Antibody contacts with the cell division protein ZapA

The starting design is an antibody Fv that lies across the strands and neighbouring helices of ZapA from Eubacteriales. Every structure and binding outcome described here is computed rather than measured.

Target: MCKKNKVIVRIGGREYAVRGTESEEYIHKVAIYVDKKMQELSSKQPPLSISMLAILTAINLADEVIKQKDEIKRLQKELDQLKNTPKAAERERVNVYDIPKKLRR

Starting design: VH: QVQLVQSGSEVKKPGASVKVSCKASGYTFTDYGLSWVRQAPGQGLEWMGWIASSSGFAKYGNNLQGRVTVTTDTSTATAYMEVRSLTSDDTAVYYCARYPIAEDETQDAVWGQGTLVTVSS VL: DVVMTQSPLSLPVTLGQPASISCRSSQSLQYSNDDTQLNWFQQRPGQSPRRLIYKVSNRDSGVPDRFSGSGSGTTFTLKISRVEAEDVGIYYCMQSQKYPDTFGQGTKVEIK

The predicted pose of the binder on its target:
Amino acid sequence: MCKKNKVIVRIGGREYAVRGTESEEYIHKVAIYVDKKMQELSSKQPPLSISMLAILTAINLADEVIKQKDEIKRLQKELDQLKNTPKAAERERVNVYDIPKKLRR
Amino acid sequence: QVQLVQSGSEVKKPGASVKVSCKASGYTFTDYGLSWVRQAPGQGLEWMGWIASSSGFAKYGNNLQGRVTVTTDTSTATAYMEVRSLTSDDTAVYYCARYPIAEDETQDAVWGQGTLVTVSS
Amino acid sequence: DVVMTQSPLSLPVTLGQPASISCRSSQSLQYSNDDTQLNWFQQRPGQSPRRLIYKVSNRDSGVPDRFSGSGSGTTFTLKISRVEAEDVGIYYCMQSQKYPDTFGQGTKVEIK
């Protein structure tokens, strides 16, 4: 059963009806985040129309998402490398030649 | 037609609490938020807070110091505003108001008739 | 909090003459070039407030066209082109652009 919550949020001093399947608390959290971002961008730009300010906000949020997705991929790779590194191989980090401890730095 | 009808006047002693009701009719209660505004005798208007009628999420004025709680009952289309730890400075007419939403800014703002709360020892 | 300062606080006017009320905000309300949440309210003696103007210059329904609003940034004006007896009351500006919402002190309009 797909239930949609209708929530009234305030963004930029205006009330919007938002519908979604997430909890009402989460929807307000998203709205607060969007509102904060819009306020920050509005102070850093020449005056834009409200629709252009909203587009700029969306672009900045998308940039955050893309960067976070790239970081998640990097962390997943690093995790996979740690899983594929046998413990015995690490303690047997024996090369034909070792570097003395005092010279490694 | 959109109406906001408030509960009757109240006389309270310092330290008590008061709860004012605001009954909405003529519109879908959960489609709008409600603001609360008060006016001390002979003074200007003071914004107290706002509530999303759908969720009960509320924001309050900074000078109220946690003494005010706003709630809603969607089954009765009624909002409530409570002020705790009353002092004589809380003597005022208390109003509820519904503003238009972004989808239709041409709608009128609607105000309740006001509720006088008198705090006296 | 954004402080809204109205001038004058008392405005005696002659019937049929223009009236002008100023409202200044302590911070710029410039958020966008077409959506500034600055409103004007009228409170007639013994009545609840009534919104006259929203978004600087837009009249609510039933508001006579002798009322007009203008301004931007930090300075806003409500004008009554020809004052009528029914215009007696207190006028408030209010901003809802920056939390929390705040009102001006009010301007009492009276007929001389």

Heavy and light chain residues carry the prefixes H: and L: and are numbered sequentially along each chain; unprefixed residues belong to the target. The heavy chain covers the strands around Ile8 and Glu15, while CDR-L1 reaches Met38, Ile50 and the loop from Pro47 to Ser49. Acidic residues of the binder pair with Lys6, Arg10 and Arg14.

Step 1. H:Ser54Ile replaces a CDR-H2 serine hydrogen-bonded to the Ile8 backbone, and L:Ser32Arg a CDR-L1 serine resting on Ser49 and Ile50. Incorporating them is predicted to reduce affinity sharply. No reliable pose emerges; the missing hydroxyl or crowding at either site could be responsible. The starting design remains the running best.

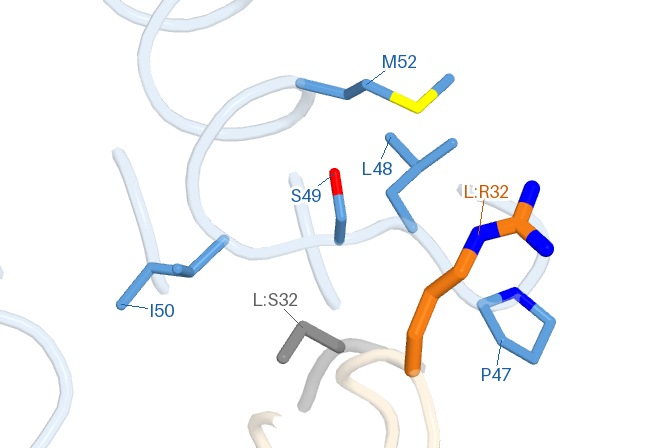
L:Ser32Arg beside Pro47, Leu48, Ser49, Ile50 and Met52, with the old side chain gray, the new one orange and target residues blue. Each close-up shows one of several predicted models, with close polar atoms joined by dashes; some don't hold up in repeat predictions, and the text doesn't count them.

Step 2. H:Tyr99Trp alters a CDR-H3 residue that grazes Glu15. L:Asn33Val replaces an asparagine that lies against Leu48 and hydrogen-bonds to the Leu48 and Ser49 backbones. Introduce both and the prediction is improved binding. The tryptophan stays peripheral, while the valine keeps the backbone bond to Leu48 and packs along Pro47, Leu48 and Ser49. This partly nonpolar loop may prefer a hydrophobic neighbour, though neither edit is isolated. Both are carried forward.

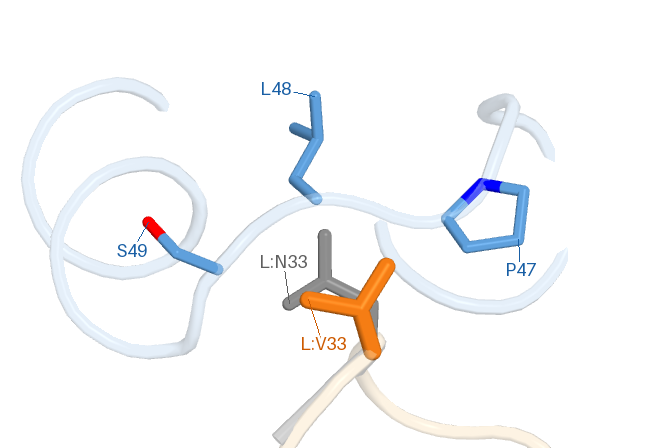
L:Asn33Val with Pro47, Leu48 and Ser49.

Step 3. H:Tyr32His changes a CDR-H1 residue lightly brushing Ile8 and Glu15, and L:Tyr99Gly a CDR-L3 residue with no lasting target contact. The pair appears largely inconsequential for predicted binding. The histidine is just as marginal and the glycine makes no stable contact, which fits the result. Neither edit is kept.

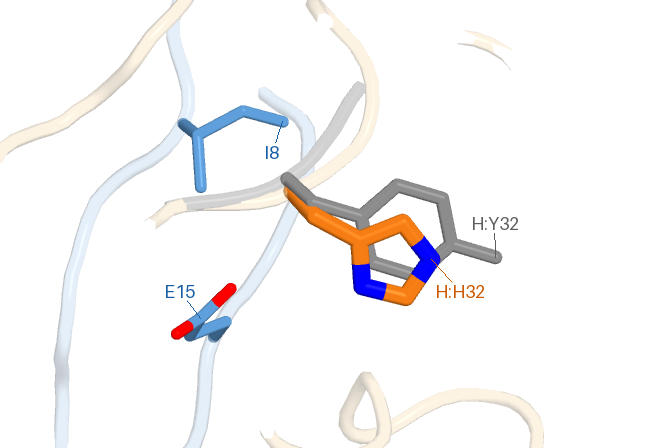
H:Tyr32His with Ile8 and Glu15.

Step 4. H:Ala52Leu enlarges a CDR-H2 residue set against Ile8, and L:Ser32Lys revisits the serine on Ser49 and Ile50. Against the target, this variant shows a large loss in predicted affinity. It finds no dependable pose, perhaps because one or both sites lack room for a longer side chain. The running best stands.

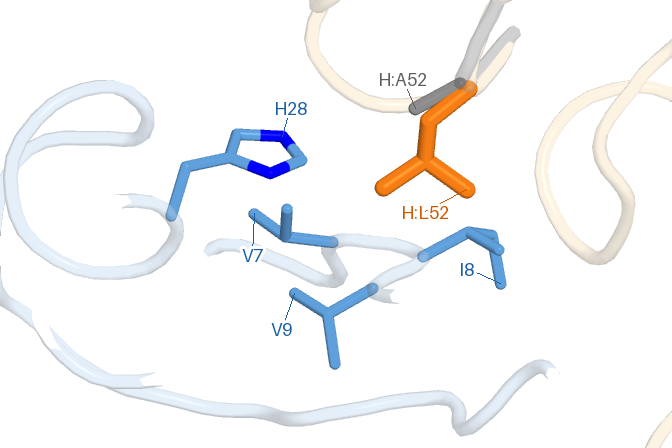
H:Ala52Leu, laid onto the earlier design's pose, with Val7, Ile8, Val9 and His28.

Step 5. In CDR-L3, L:Ser96Arg replaces a serine that only skims Arg10 and Gly13. L:Gln97Leu replaces a glutamine that bonds to the Gly12 backbone and, through its own backbone, to Gln39. Evaluated together, they help predicted binding. The arginine forms a salt bridge with Glu15, bonds to the Gly13 backbone, and packs and bonds with Arg10 despite their like charges. The leucine packs on Gly12 and Gln39, keeping its backbone bond. Nearby, L:Gln37 now bonds to Gly12 and L:Tyr99 to Arg10, although CDR-L1 loosens around Ser49 and Ile50. The new charge pairing plausibly contributes, and both edits join the running best.

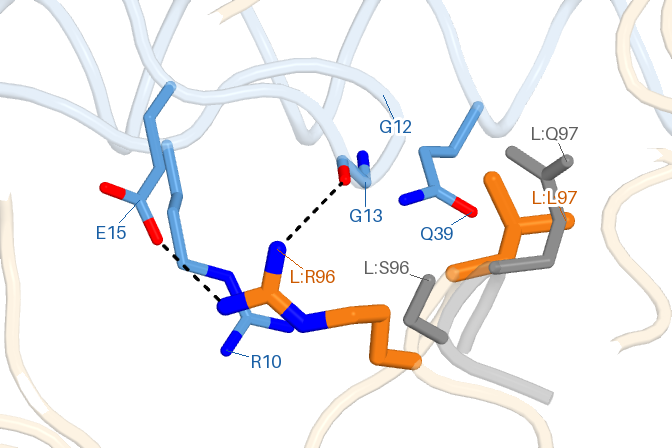
L:Ser96Arg and L:Gln97Leu with Arg10, Gly12, Gly13, Glu15 and Gln39.

Step 6. H:Tyr32His and L:Tyr99Gly return on the new background, where H:Tyr32 still grazes Ile8 and Glu15 but L:Tyr99 packs and hydrogen-bonds with Arg10. Incorporating them is expected to boost affinity. The histidine remains marginal, the glycine gives up Arg10, and L:Arg96 loses its Arg10 packing and Gly13 bond. These contacts do not explain the gain, but the contrast with step 3 suggests that background matters. Both edits are retained.

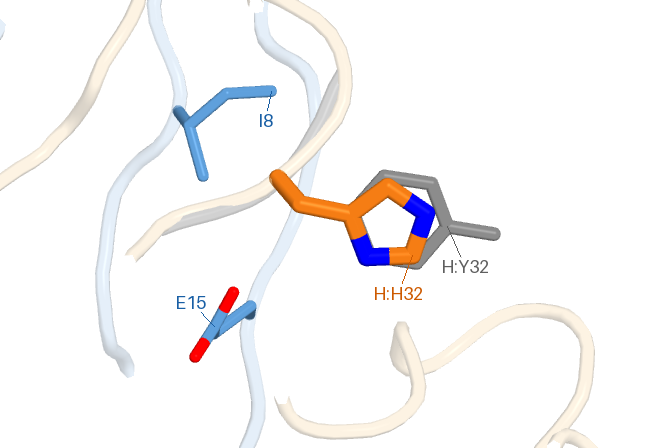
H:Tyr32His beside Ile8 and Glu15.

Step 7. H:Gly33Phe adds a ring to a CDR-H1 residue whose backbone bonds to Glu15. H:Trp50Leu replaces the CDR-H2 tryptophan that covers Ile8, Arg10 and Glu15 and hydrogen-bonds to the last. Introduce these and modelled binding declines steeply. The phenylalanine keeps the backbone bond and occupies much of the tryptophan's former surface, while the leucine reaches only Arg10 and H:Ala52 leaves Ile8. A phenyl ring cannot supply the indole's hydrogen bond, which may be part of the cost. The pair is dropped.

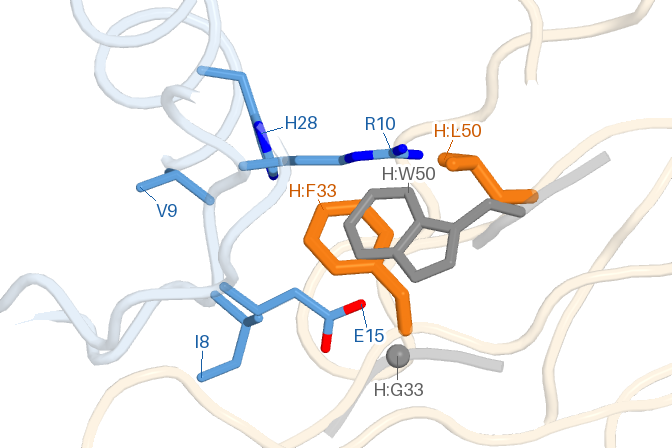
H:Gly33Phe and H:Trp50Leu with Ile8, Val9, Arg10, Glu15 and His28.

Step 8. H:Glu105Asp shortens the CDR-H3 glutamate that packs and pairs with Arg14, and L:Arg96Leu replaces the arginine bridging to Glu15. The combination appears detrimental to predicted binding. The aspartate keeps the salt bridge without the packing. The leucine retains the backbone bond to Arg10 and meets Gly13, but cannot pair with Glu15, a likely source of the loss. L:Gln37 also releases Gly12. Neither edit is adopted.

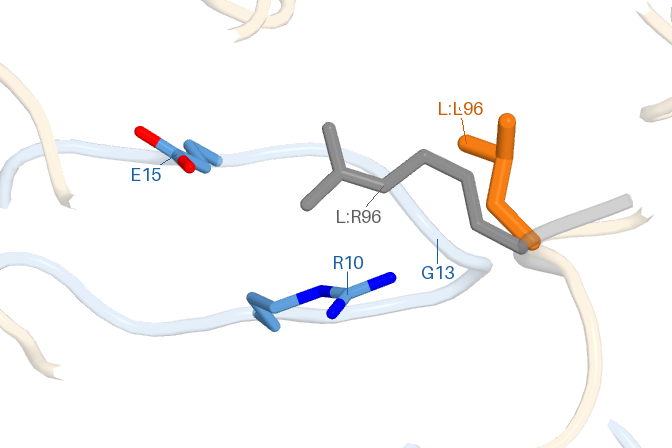
L:Arg96Leu with Arg10, Gly13 and Glu15.

Step 9. L:Gln37Thr changes the CDR-L1 glutamine bonded to the Gly12 backbone, and L:Asp101Glu lengthens the CDR-L3 partner of Arg10. For this variant, the computed result is a loss in affinity. The glutamate preserves the salt bridge, but the threonine makes no stable contact, probably being too short, and H:Glu105 stops packing on Arg14. The running best is unchanged.

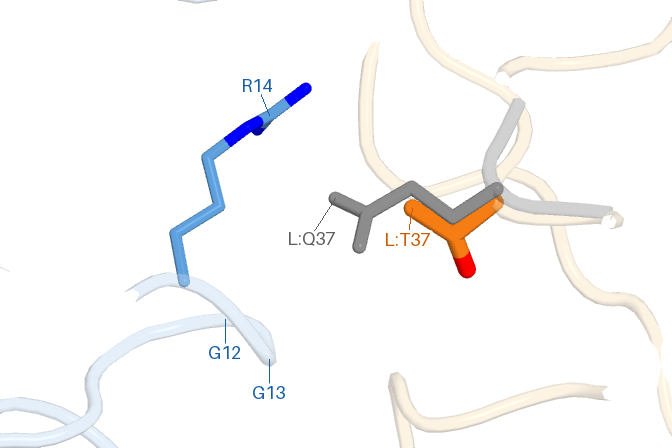
L:Gln37Thr with Gly12, Gly13 and Arg14.

Step 10. H:Glu105Lys reverses the charge of a partner of Arg14, and L:Lys98Asn alters a CDR-L3 residue at the fringe of Gln39. On evaluation, the pair badly hurts predicted binding. The asparagine remains peripheral, while the new lysine does not engage the target. Exchanging a salt bridge for a like charge is the probable cause. Both edits are discarded.

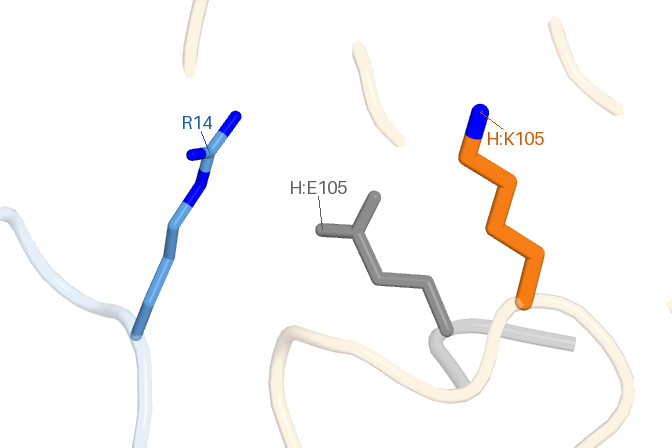
H:Glu105Lys with Arg14.

Step 11. H:Lys59Arg changes a CDR-H2 residue just touching Arg10, and L:Leu97Tyr replaces the leucine that rests on Gly12 and bonds through its backbone to Gln39. Incorporating them is predicted to reduce affinity. The tyrosine keeps those contacts and adds Gln39 packing and a bond to Ser42, but L:Tyr31 loses Ser42 and L:Gln37 loses Gly12. The ring may displace its neighbours, and the arginine brings positive charge close to Arg10. Neither is kept.

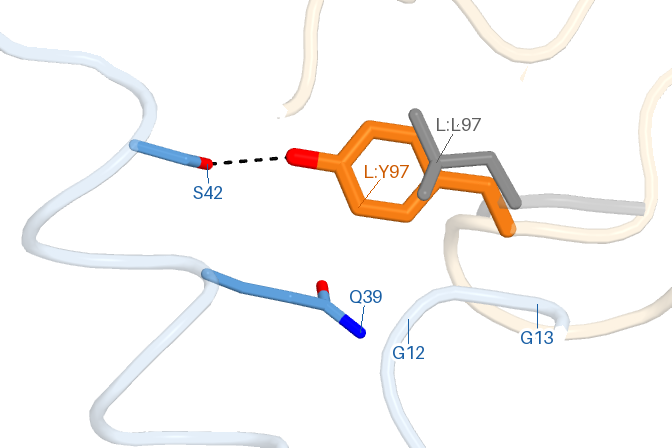
L:Leu97Tyr with Gly12, Gly13, Gln39 and Ser42.

Step 12. H:Trp50Asn replaces the tryptophan spanning Ile8, Arg10 and Glu15, and L:Gln30Phe a CDR-L1 glutamine lying on Pro47. Introduce the two and what follows is a marked decline in predicted binding. The phenylalanine holds Pro47 and gains a backbone bond to Ser42, but the asparagine scarcely reaches Arg10. As in step 7, losing the indole's broad packing and Glu15 bond seems costly. The running best stands.

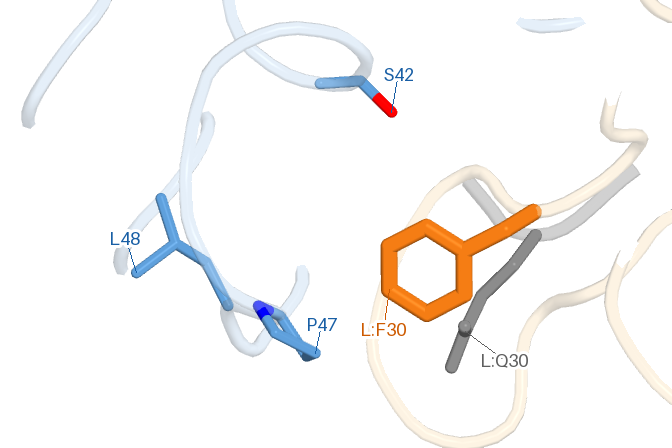
L:Gln30Phe with Ser42, Pro47 and Leu48.

Step 13. H:Ser55Leu replaces a CDR-H2 serine that touches Glu24 and bonds to His28, and L:Asp101Tyr removes the acid paired with Arg10. The pair appears strongly detrimental to modelled binding. No trustworthy pose results, so the cause is uncertain, although each edit trades a small polar partner for bulk. Both are set aside.

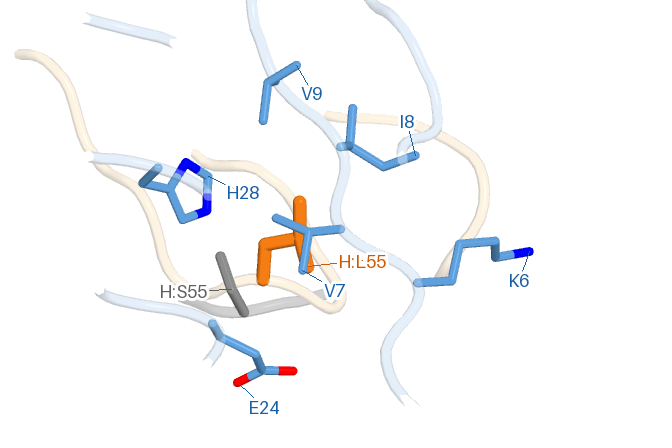
H:Ser55Leu, laid onto the earlier design's pose, with Lys6, Val7, Ile8, Val9, Glu24 and His28.

Step 14. L:Tyr31His changes the CDR-L1 ring nestled among Gly12, Met38, Ser42, Ile50 and Leu53, and L:Leu97Phe the leucine on Gly12. Against the target, this variant suffers a large predicted loss in affinity. The histidine makes only glancing contacts and misses Met38. The phenylalanine packs on Gln39 instead of Gly12, and L:Gln37 again loses its bond. A smaller, more polar ring probably underfills the largely hydrophobic site of L:Tyr31. Neither edit is carried forward.

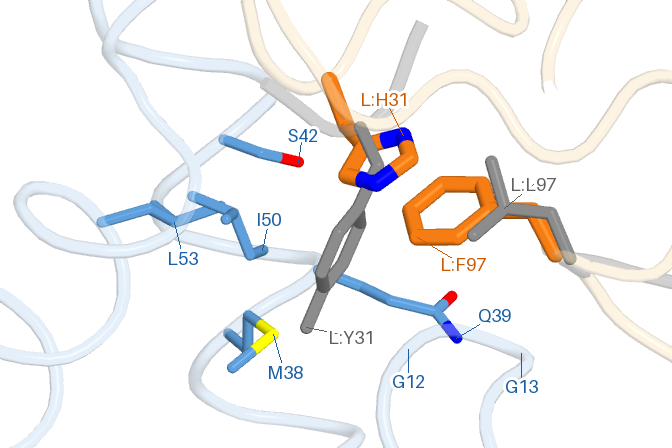
L:Tyr31His and L:Leu97Phe with Gly12, Gly13, Met38, Gln39, Ser42, Ile50 and Leu53.

Step 15. L:Ser32Tyr enlarges the serine on Ile50, and L:Asp35Leu replaces the CDR-L1 aspartate paired with Arg14. Evaluated together, they severely hurt predicted binding. The new tyrosine packs on Met38, Ile50 and Leu53, but L:Tyr31 loses the latter two, suggesting competition for one patch. The leucine touches Arg14 and Ile50 without balancing the arginine's charge. The pair is not retained.

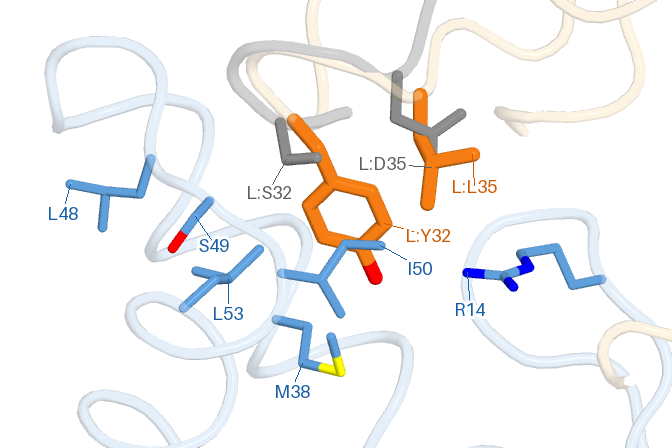
L:Ser32Tyr and L:Asp35Leu with Arg14, Met38, Leu48, Ser49, Ile50 and Leu53.

Step 16. H:Ala102Val enlarges a CDR-H3 residue that packs on Arg14 and Tyr16 and pairs backbone to backbone with Glu15. L:Arg96Ala truncates the arginine bridging to Glu15. Incorporating them is expected to reduce affinity greatly. The valine preserves the earlier contacts, whereas the new alanine merely brushes Arg10 and Gly13, and L:Gln37 releases Gly12. As in step 8, the missing salt bridge is a likely contributor. Both edits are dropped.

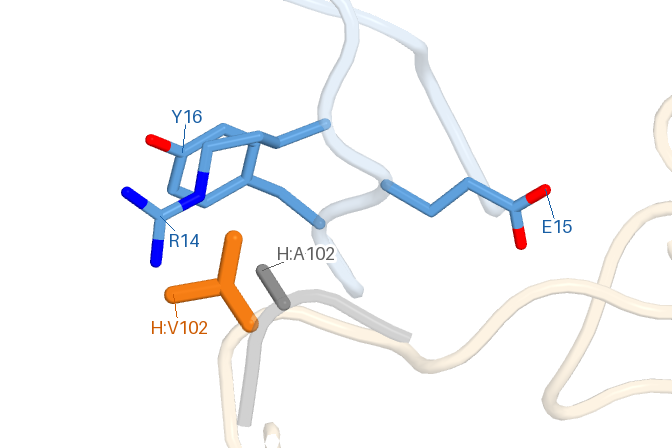
H:Ala102Val with Arg14, Glu15 and Tyr16.

The overall best is the design from step 6, carrying H:Tyr32His, H:Tyr99Trp, L:Asn33Val, L:Ser96Arg, L:Gln97Leu and L:Tyr99Gly. It is predicted to bind far better than the start, with moderate confidence in the modelled interface.

Final design: VH: QVQLVQSGSEVKKPGASVKVSCKASGYTFTDHGLSWVRQAPGQGLEWMGWIASSSGFAKYGNNLQGRVTVTTDTSTATAYMEVRSLTSDDTAVYYCARWPIAEDETQDAVWGQGTLVTVSS VL: DVVMTQSPLSLPVTLGQPASISCRSSQSLQYSVDDTQLNWFQQRPGQSPRRLIYKVSNRDSGVPDRFSGSGSGTTFTLKISRVEAEDVGIYYCMQRLKGPDTFGQGTKVEIK

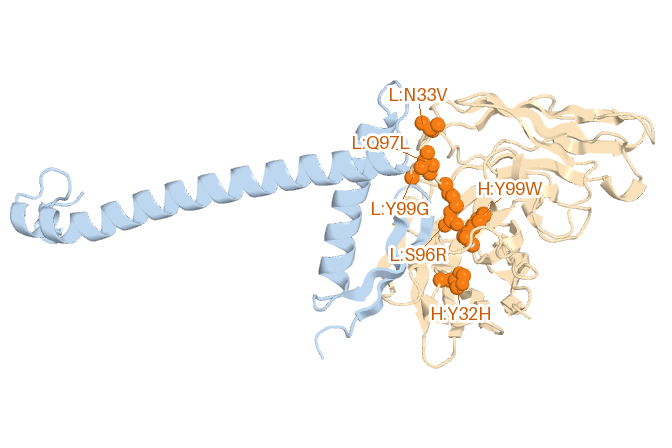
The final complex, with the target pale blue, the binder pale orange and side chains that differ from the start as orange spheres.

Because the edits come in pairs, preferences at single positions remain inferences. The predictions favor a binder that matches the charges on the target's strands: acids at H:105 and L:35 for Arg14, an acid at L:101 for Arg10, and arginine at L:96 for Glu15. They favor tryptophan at H:50 over Ile8, Arg10 and Glu15, and tyrosine at L:31 against Met38, Ile50 and Leu53. Modest aliphatic side chains suit L:33 on the Pro47 loop and L:97 on Gly12, with glutamine at L:37 reaching the Gly12 backbone. The changes to avoid are removing those charges, shrinking the aromatic anchors, placing a ring at L:97, and adding bulk at H:52, H:54, H:55 or L:32, where small residues already meet the target.